Substitutions in an antibody Fv against a STAS domain protein

The target is a STAS domain-containing protein from Sphingomonadaceae: MTSITLPERCDRAAAEALLPEMLAALGSGPLEIDARECRQIGQAMLQLLVSARQTGDGAVILPSDALSEAAALTGLADELFSGVLA

The starting Fv, with heavy and light chains each numbered sequentially: VH: QVQLQQSGPRLVRPSQTLSLTCAISGDSITNRRIFWSWIRQSPSRGLEWLGRTQYHKEWENDYAVSVKSRITVNPDTSRNQFTLQLNSVTPEDTALYYCARFVVYVRSDDDDLDYWGQGTLVTVSS VL: QSALTQPASVSGSPGQSITISCTGTQSDAGYNYYVSWYQQHPDKAPKVLLYEVSKRPSGVSSRFSGSKSGNTASLTISGLQAEDQADYHCSSIARYFTWVFGGGTKLTVL

The two are predicted to dock like this:
Amino acid sequence: MTSITLPERCDRAAAEALLPEMLAALGSGPLEIDARECRQIGQAMLQLLVSARQTGDGAVILPSDALSEAAALTGLADELFSGVLA
Amino acid sequence: QVQLQQSGPRLVRPSQTLSLTCAISGDSITNRRIFWSWIRQSPSRGLEWLGRTQYHKEWENDYAVSVKSRITVNPDTSRNQFTLQLNSVTPEDTALYYCARFVVYVRSDDDDLDYWGQGTLVTVSS
Amino acid sequence: QSALTQPASVSGSPGQSITISCTGTQSDAGYNYYVSWYQQHPDKAPKVLLYEVSKRPSGVSSRFSGSKSGNTASLTISGLQAEDQADYHCSSIARYFTWVFGGGTKLTVL
Repeated sequence: MTSITLPERCDRAAAEALLPEMLAALGSGPLEIDARECRQIGQAMLQLLVSARQTGDGAVILPSDALSEAAALTGLADELFSGVLA
Repeated sequence: QVQLQQSGPRLVRPSQTLSLTCAISGDSITNRRIFWSWIRQSPSRGLEWLGRTQYHKEWENDYAVSVKSRITVNPDTSRNQFTLQLNSVTPEDTALYYCARFVVYVRSDDDDLDYWGQGTLVTVSS
Repeated sequence: QSALTQPASVSGSPGQSITISCTGTQSDAGYNYYVSWYQQHPDKAPKVLLYEVSKRPSGVSSRFSGSKSGNTASLTISGLQAEDQADYHCSSIARYFTWVFGGGTKLTVL
């Protein structure tokens, strides 16, 4: 399984830097996005994560407290986290 | 009416390879929505996920770190089955082995998320 | 050692409620967001009971509920019945989308 690790600061620059790696990984089977180090997250990264969930074949996001809180505040929690069986 | 039927030897000598087969009926092993998995159970460790195979454009495998150096899960599309091979076994590998079918993602219209084989108790002993 | 800690056993009388805990280790902090529960009757394979902490698959009684606080998930069985006597296993996701199980809890209905 391919795994992509998000940085501590997930601002617009981080989202732009991540995009090529994300595009290369999508469609190669289940994708792990490890966000556990994320302490700050902006809207650009949130939208990139939503897009990865919508276009990937079974993406799973490992959240941080910051990501979970941002997802709740923006109403994106279901789009980011739902449907995962463990 | 998905069913998983397990087969394979119940006694294996230390240092040999443990091999088990899981035959699938009621579904195709190339179903992209499915993780085809092996889990074992022992009194000392409980349930232990070993690994899986999945068909998505190509076959992809993931394995538990504890067994990654010794395990192989092989699909066989012509027989609609998959196998577990665990090399260099020791008595610590004595367990009840299950194959299982798990959905990759739960959809709102999914009724059954998991199907399991009947279990095979494998003893590793001299 | 299991990455998820469960009590070895719990017991209750018919009609009562019981709760089974599942606690992650430091290495699994934050992973408990994706917690599943499996029910296993004697001499049978496990079966998914809950997923995503609290979601019930079709056919699972509403007597089974799940919750999470910090890195501890809980399974609650209300209106305990004799057929609830079984082993209960929690599970979660570890790195590289691998699965981990708790050590299991034997529920005895008195």

Every structure and outcome here comes from computed predictions rather than from measurement.

1. What happens with light W to E at position 99, in CDR-L3? The predicted effect is negative. The tryptophan rests against L85 and A86, the target's last two residues, and the glutamate variant cannot be placed reliably. A charge is probably a poor replacement for a broad ring beside these nonpolar side chains.

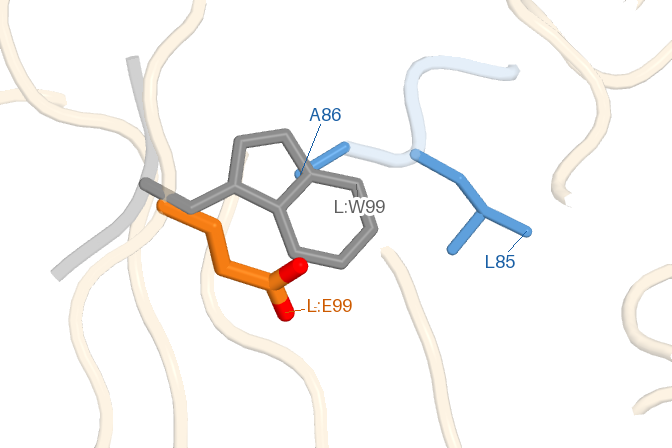
Light W to E at position 99 beside target L85 and A86, with the old side chain gray, the new one orange and the target's residues blue. These views use one predicted model apiece and draw its polar contacts as dashes; the description keeps to bonds found in a majority of the models.

2. How does heavy L to F at position 113, in CDR-H3, fare? It ranks about the same, so the start remains the running best. Leucine sits against target L85, whereas phenylalanine only grazes it. The larger side chain brings no extra packing.

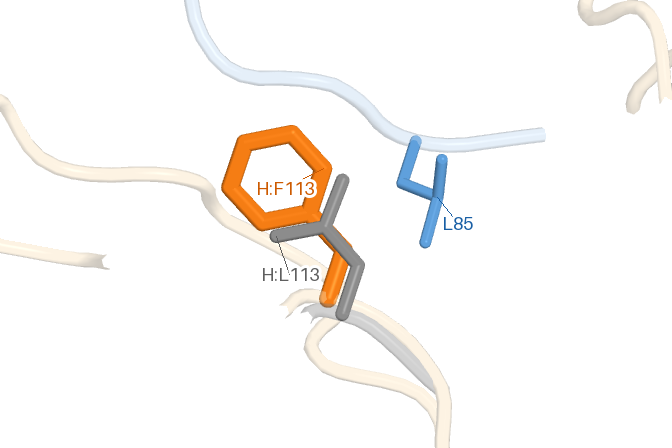
Heavy L to F at position 113, beside target L85.

3. What if heavy R to Y at position 52 comes with light Y to R at position 34? The pair underperforms in silico. Heavy R52, in CDR-H2, only brushes target M1, but light Y34, in CDR-L1, lies against target V60, I61, F81 and V84 and hydrogen-bonds to the I61 backbone. Putting a charge on that hydrophobic patch is a plausible cause, though the pose is uncertain and neither substitution is tested alone.

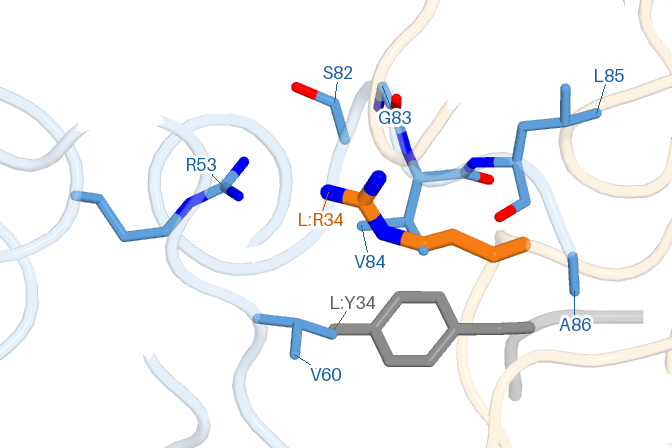
Light Y to R at position 34, laid onto the earlier pose near target V60 and V84.

4. And heavy R to F at position 52 with light W to Y at position 99? This variant is less likely to bind, by the model, and has no dependable pose. Tyrosine is still aromatic but may cover target L85 and A86 less fully than tryptophan. Losing the heavy arginine near target M1 could also be responsible.

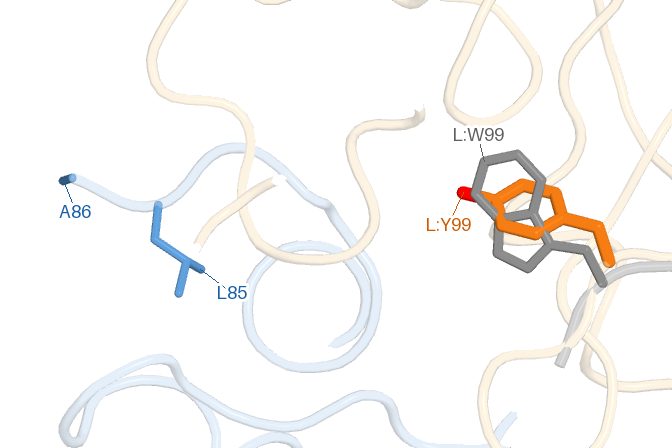
Light W to Y at position 99, beside target L85 and A86.

5. What does light A to W at position 94 do? The predicted effect is neutral, and the substitution is left behind. Neither residue holds a steady contact with the target from this CDR-L3 position. Light E52 gains packing against target G83, with no evident benefit.

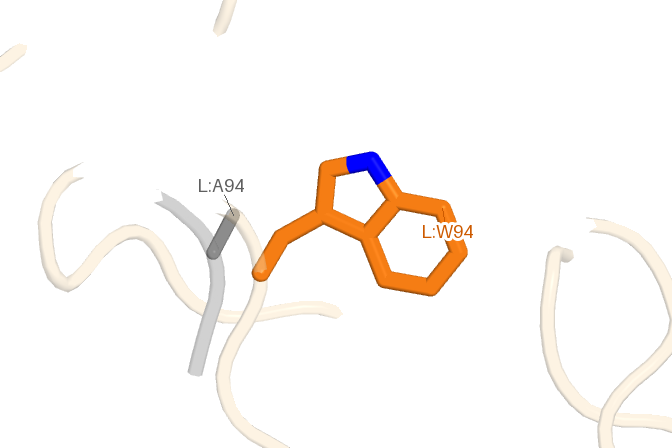
Light A to W at position 94, with no target residue close enough to draw.

6. What about two CDR-L3 substitutions, light I to L at position 93 and light R to I at position 95? Together they are predicted to impair binding. Light I93 meets target A86, while light R95 forms a salt bridge with target D34 despite the like charge of target R36 nearby. The new pose is unresolved, but isoleucine cannot form that bridge, and leucine may fit differently against A86.

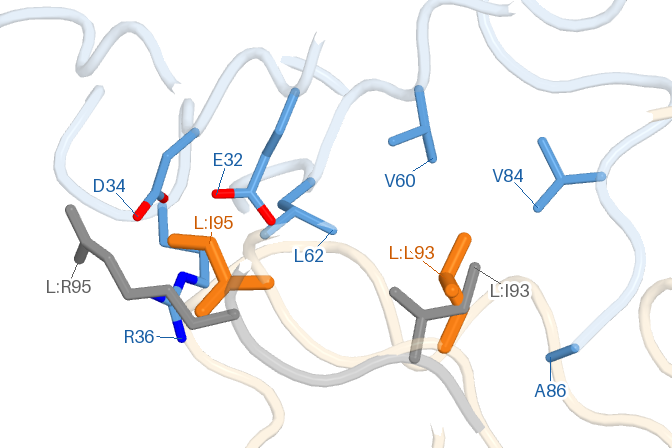
Light I to L at position 93 and R to I at position 95, laid onto the earlier pose near target D34, R36 and A86.

7. Where do light Y to D at position 51 and light I to A at position 93 take us? The design ranks far worse, with no trustworthy pose. Light Y51, a framework residue, ordinarily covers target L85, as light I93 does A86. Both substitutions remove nonpolar surface, which probably leaves the target's tail poorly held, though their shares cannot be separated.

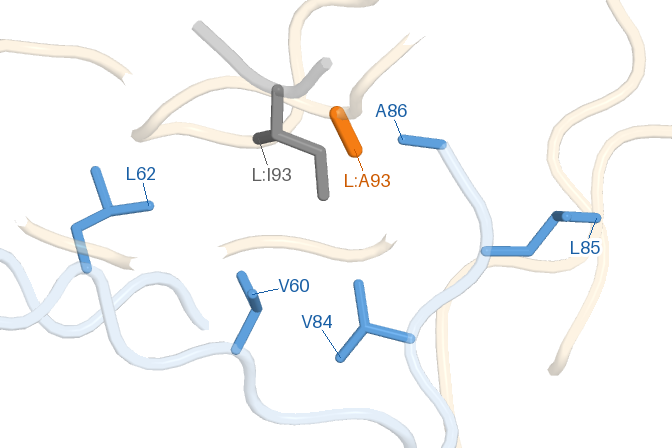
Light I to A at position 93, laid onto the earlier pose near target V84, L85 and A86.

8. What follows from heavy F to N at position 35, in CDR-H1? The predicted effect is negative. The contacts do not explain it: the phenylalanine has no steady target partner here, and the variant's placement is unclear. The ring, which lies near target P30, may help support the binding loops.

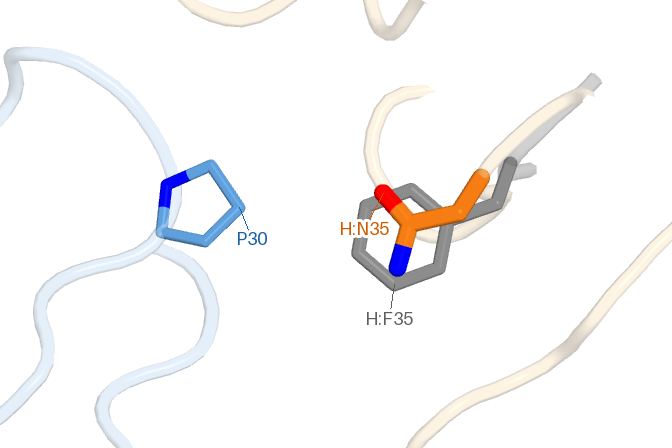
Heavy F to N at position 35, laid onto the earlier pose near target P30.

9. How about heavy H to S at position 56, in CDR-H2? It is predicted to improve binding and enters the running best. Histidine presses on target G29 and D57 and hydrogen-bonds to both, while serine merely skims S28 and G29. Lost contacts do not explain a gain, but a small side chain may let the facing loops settle more comfortably.

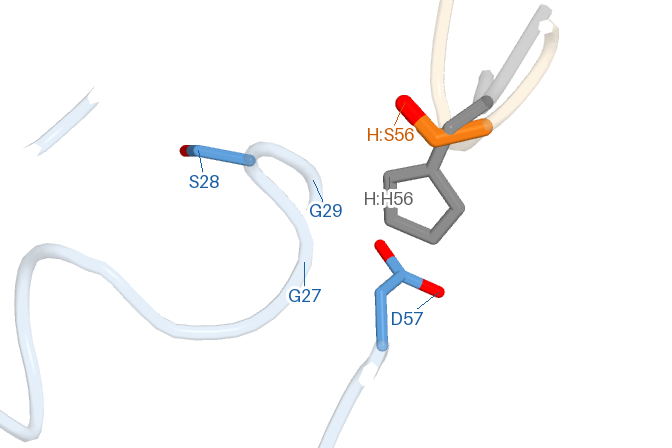
Heavy H to S at position 56, beside target G27, S28, G29 and D57.

10. With that serine in place, what does light G to A at position 30 do? The ranking hardly moves, and glycine stays. This CDR-L1 position goes from no lasting contact to a faint touch on target P63, apparently too little to matter.

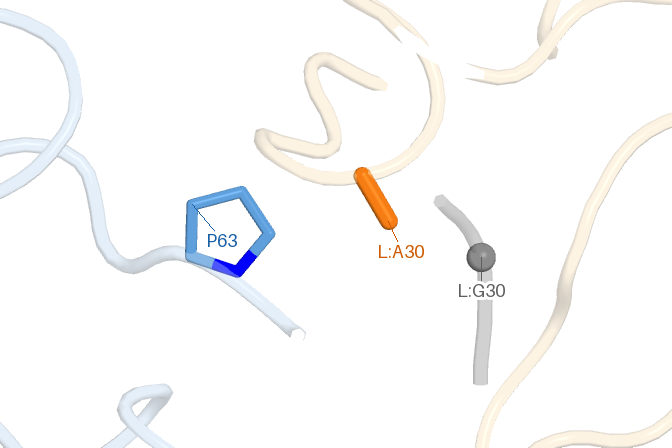
Light G to A at position 30 near target P63, with the old binder laid onto the new pose.

11. What comes of heavy Q to S at position 54, in CDR-H2? It performs on a par with the running best in silico and is not kept. Glutamine now only just reaches target P30, and serine has no steady partner, so little seems to be lost. Elsewhere, light A29 settles against target R36.

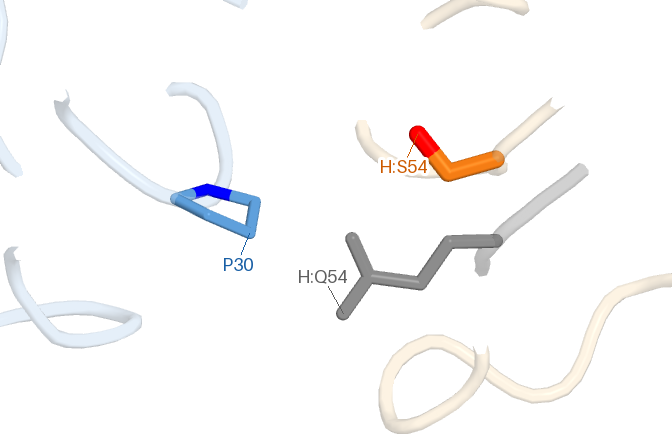
Heavy Q to S at position 54, near target P30.

12. How does light I to V at position 93 compare? It ranks worse. Isoleucine nestles against target A86, and valine keeps the branching but is a carbon shorter. That suggests a need to fill this space closely, although the variant gives no reliable pose to confirm it.

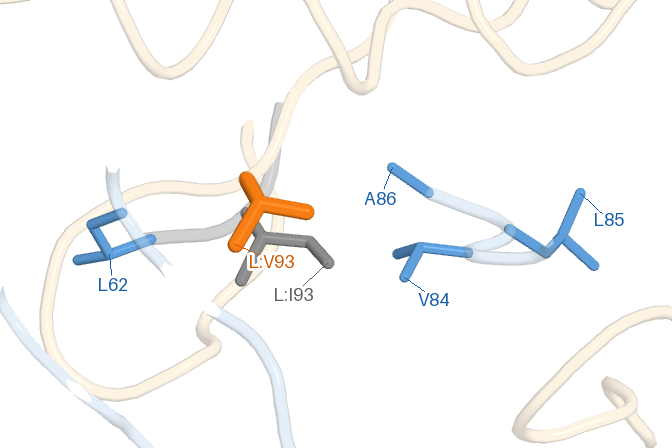
Light I to V at position 93, near target L62, V84, L85 and A86.

13. And heavy E to D at position 60, in CDR-H2? It outperforms the running best by a wide margin in silico and is carried forward. Glutamate has no stable contact, whereas aspartate lightly touches target M1. Heavy R32 gains packing against target G27, heavy S56 against S28, and heavy K57 hydrogen-bonds to the target's A24 backbone, while heavy F102 loses its packing with L85. Since the charge is unchanged, the shorter side chain may act by letting the loop reseat.

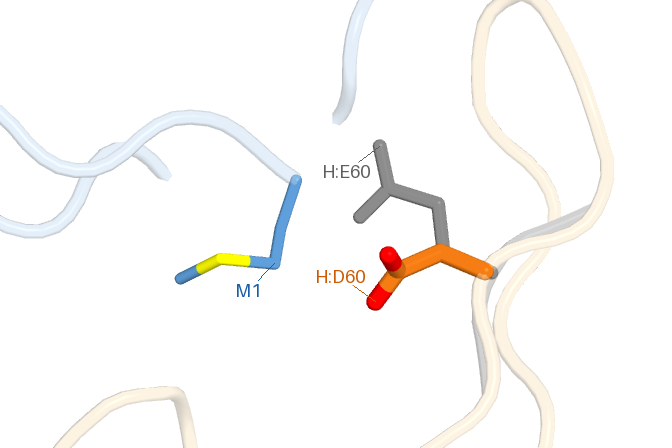
Heavy E to D at position 60 near target M1, with the old binder laid onto the new pose.

14. What if heavy K to F at position 57 accompanies heavy Y to V at position 105? The predicted effect is positive, and both join the running best. Phenylalanine trades lysine's hydrogen bond to target A24 for packing along A25, L26, G27 and S28. In CDR-H3, valine gives up tyrosine's bond to the target's R53 backbone but lies against A59 as well as G58. Heavy S56 also gains a hydrogen bond to target S28. Broader packing may outweigh the lost bonds, though neither substitution can take the credit alone.

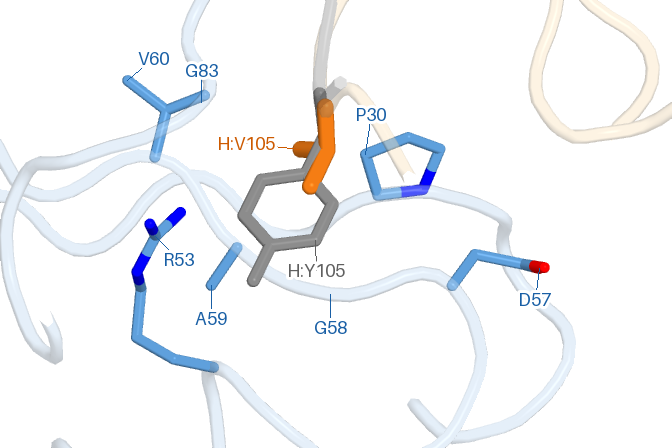
Heavy Y to V at position 105, near target R53, G58 and A59.

15. What does heavy S to K at position 56 bring? The variant is less likely to bind, by the model. Serine by now hydrogen-bonds to the backbone of target M1 and S28, and lysine keeps only the packing against S28. Heavy Q54 loses its bonds to the same two residues, and heavy F57 slips off target A25. The long, charged side chain seems to disrupt a compact polar network.

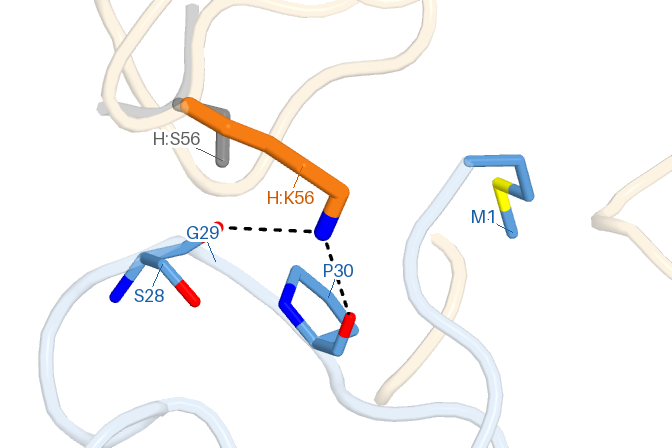
Heavy S to K at position 56, beside target M1, S28, G29 and P30.

16. How do heavy R to W at position 52 and heavy V to Y at position 106 fare? They are predicted to impair binding severely. Tryptophan loses arginine's slight touch on target M1. In CDR-H3, valine's packing and backbone hydrogen bond with target G83 give way to a backbone bond with V84. Heavy S56 also loses its bonds to target M1 and S28. Bulky rings may displace both loops, but either substitution could dominate.

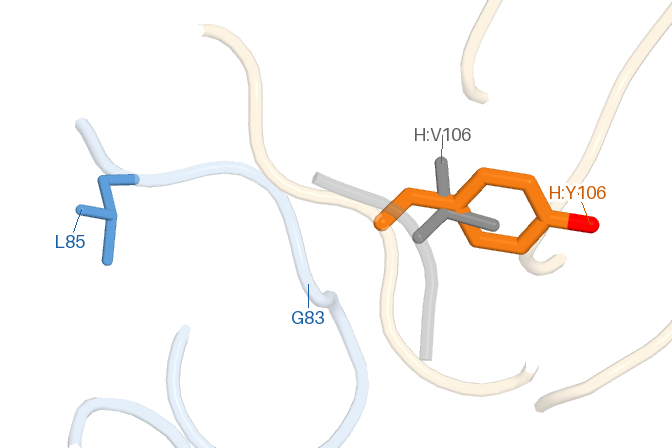
Heavy V to Y at position 106, near target G83 and L85.

17. What about heavy S to N at position 56 with heavy V to Y at position 103? The pair underperforms badly in silico. Asparagine lacks serine's hydrogen bonds and only brushes target G29 and P30, while the CDR-H3 tyrosine, like valine, scarcely reaches L85. Some packing is gained along the target's tail, but heavy R32, R33 and F35 lose theirs with target G27, D57 and P30, respectively. Crowding at heavy position 56 would fit the histidine and lysine results, though the tyrosine may contribute.

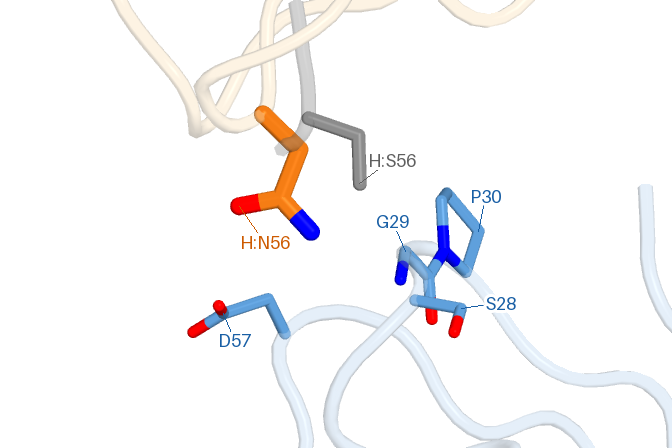
Heavy S to N at position 56 near target S28, G29 and P30, with the old binder laid onto the new pose.

18. What happens when heavy L to F at position 113 is paired with heavy D to S at position 114? The design ranks better, and both are kept. Phenylalanine again touches target L85 more lightly than leucine, and serine grazes it where aspartate had no steady contact. Along CDR-H3, heavy V104 gains packing with target P30 and V60, and heavy V106 with L85, while heavy V105 loses G58. Phenylalanine alone was neutral in an earlier background, so the serine or the combination may be what helps.

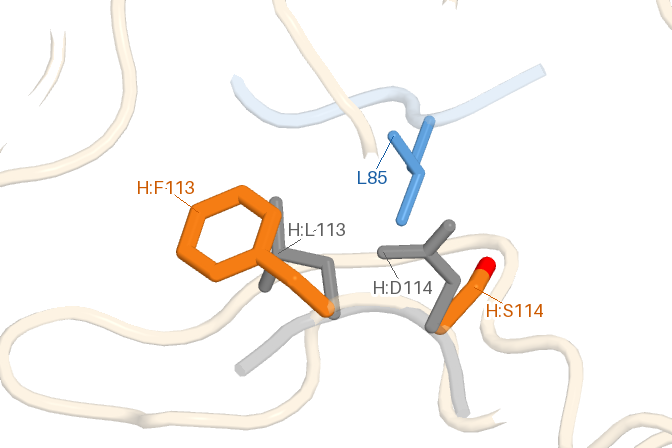
Heavy L to F at position 113 and D to S at position 114, beside target L85.

The overall best is the design from trial 18: VH: QVQLQQSGPRLVRPSQTLSLTCAISGDSITNRRIFWSWIRQSPSRGLEWLGRTQYSFEWDNDYAVSVKSRITVNPDTSRNQFTLQLNSVTPEDTALYYCARFVVVVRSDDDDFSYWGQGTLVTVSS VL: QSALTQPASVSGSPGQSITISCTGTQSDAGYNYYVSWYQQHPDKAPKVLLYEVSKRPSGVSSRFSGSKSGNTASLTISGLQAEDQADYHCSSIARYFTWVFGGGTKLTVL

It ranks far better than the start, and its interface is predicted with confidence. All its substitutions are in the heavy chain, which now carries S56, F57, D60, V105, F113 and S114.

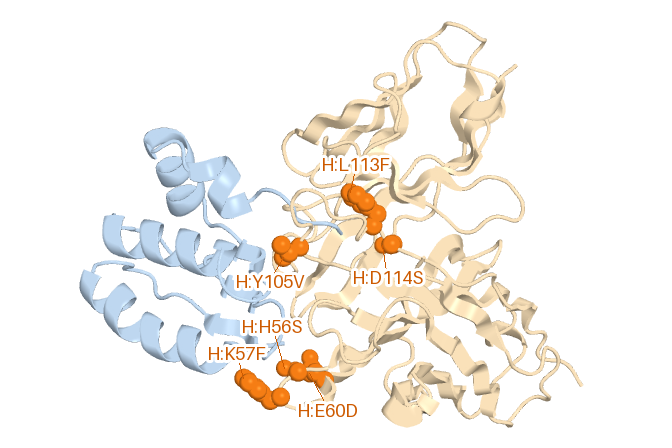
The whole final complex, with the target pale blue, the binder pale orange and the side chains that differ from the start as orange spheres.

What, then, does this target want from a binder? Around its tail, L85 and A86, the predictions favor nonpolar and aromatic side chains: light I93 and W99, and probably light Y51. They also favor keeping light Y34 on the hydrophobic patch around target V60 and light R95 beside the acidic target E32 and D34, although that evidence comes from paired substitutions.

Facing target M1 and the stretch from A25 to P30, the predictions favor a small hydrogen-bonding serine at heavy 56, the shorter acid at heavy 60 and a retained ring at heavy 35. Heavy F57 with V105, and heavy F113 with S114, are favored as pairs. They weigh against acidic or smaller replacements for the light residues around the tail, larger residues at heavy 56, and the tested combinations that put aromatic rings at heavy 52, 103 or 106.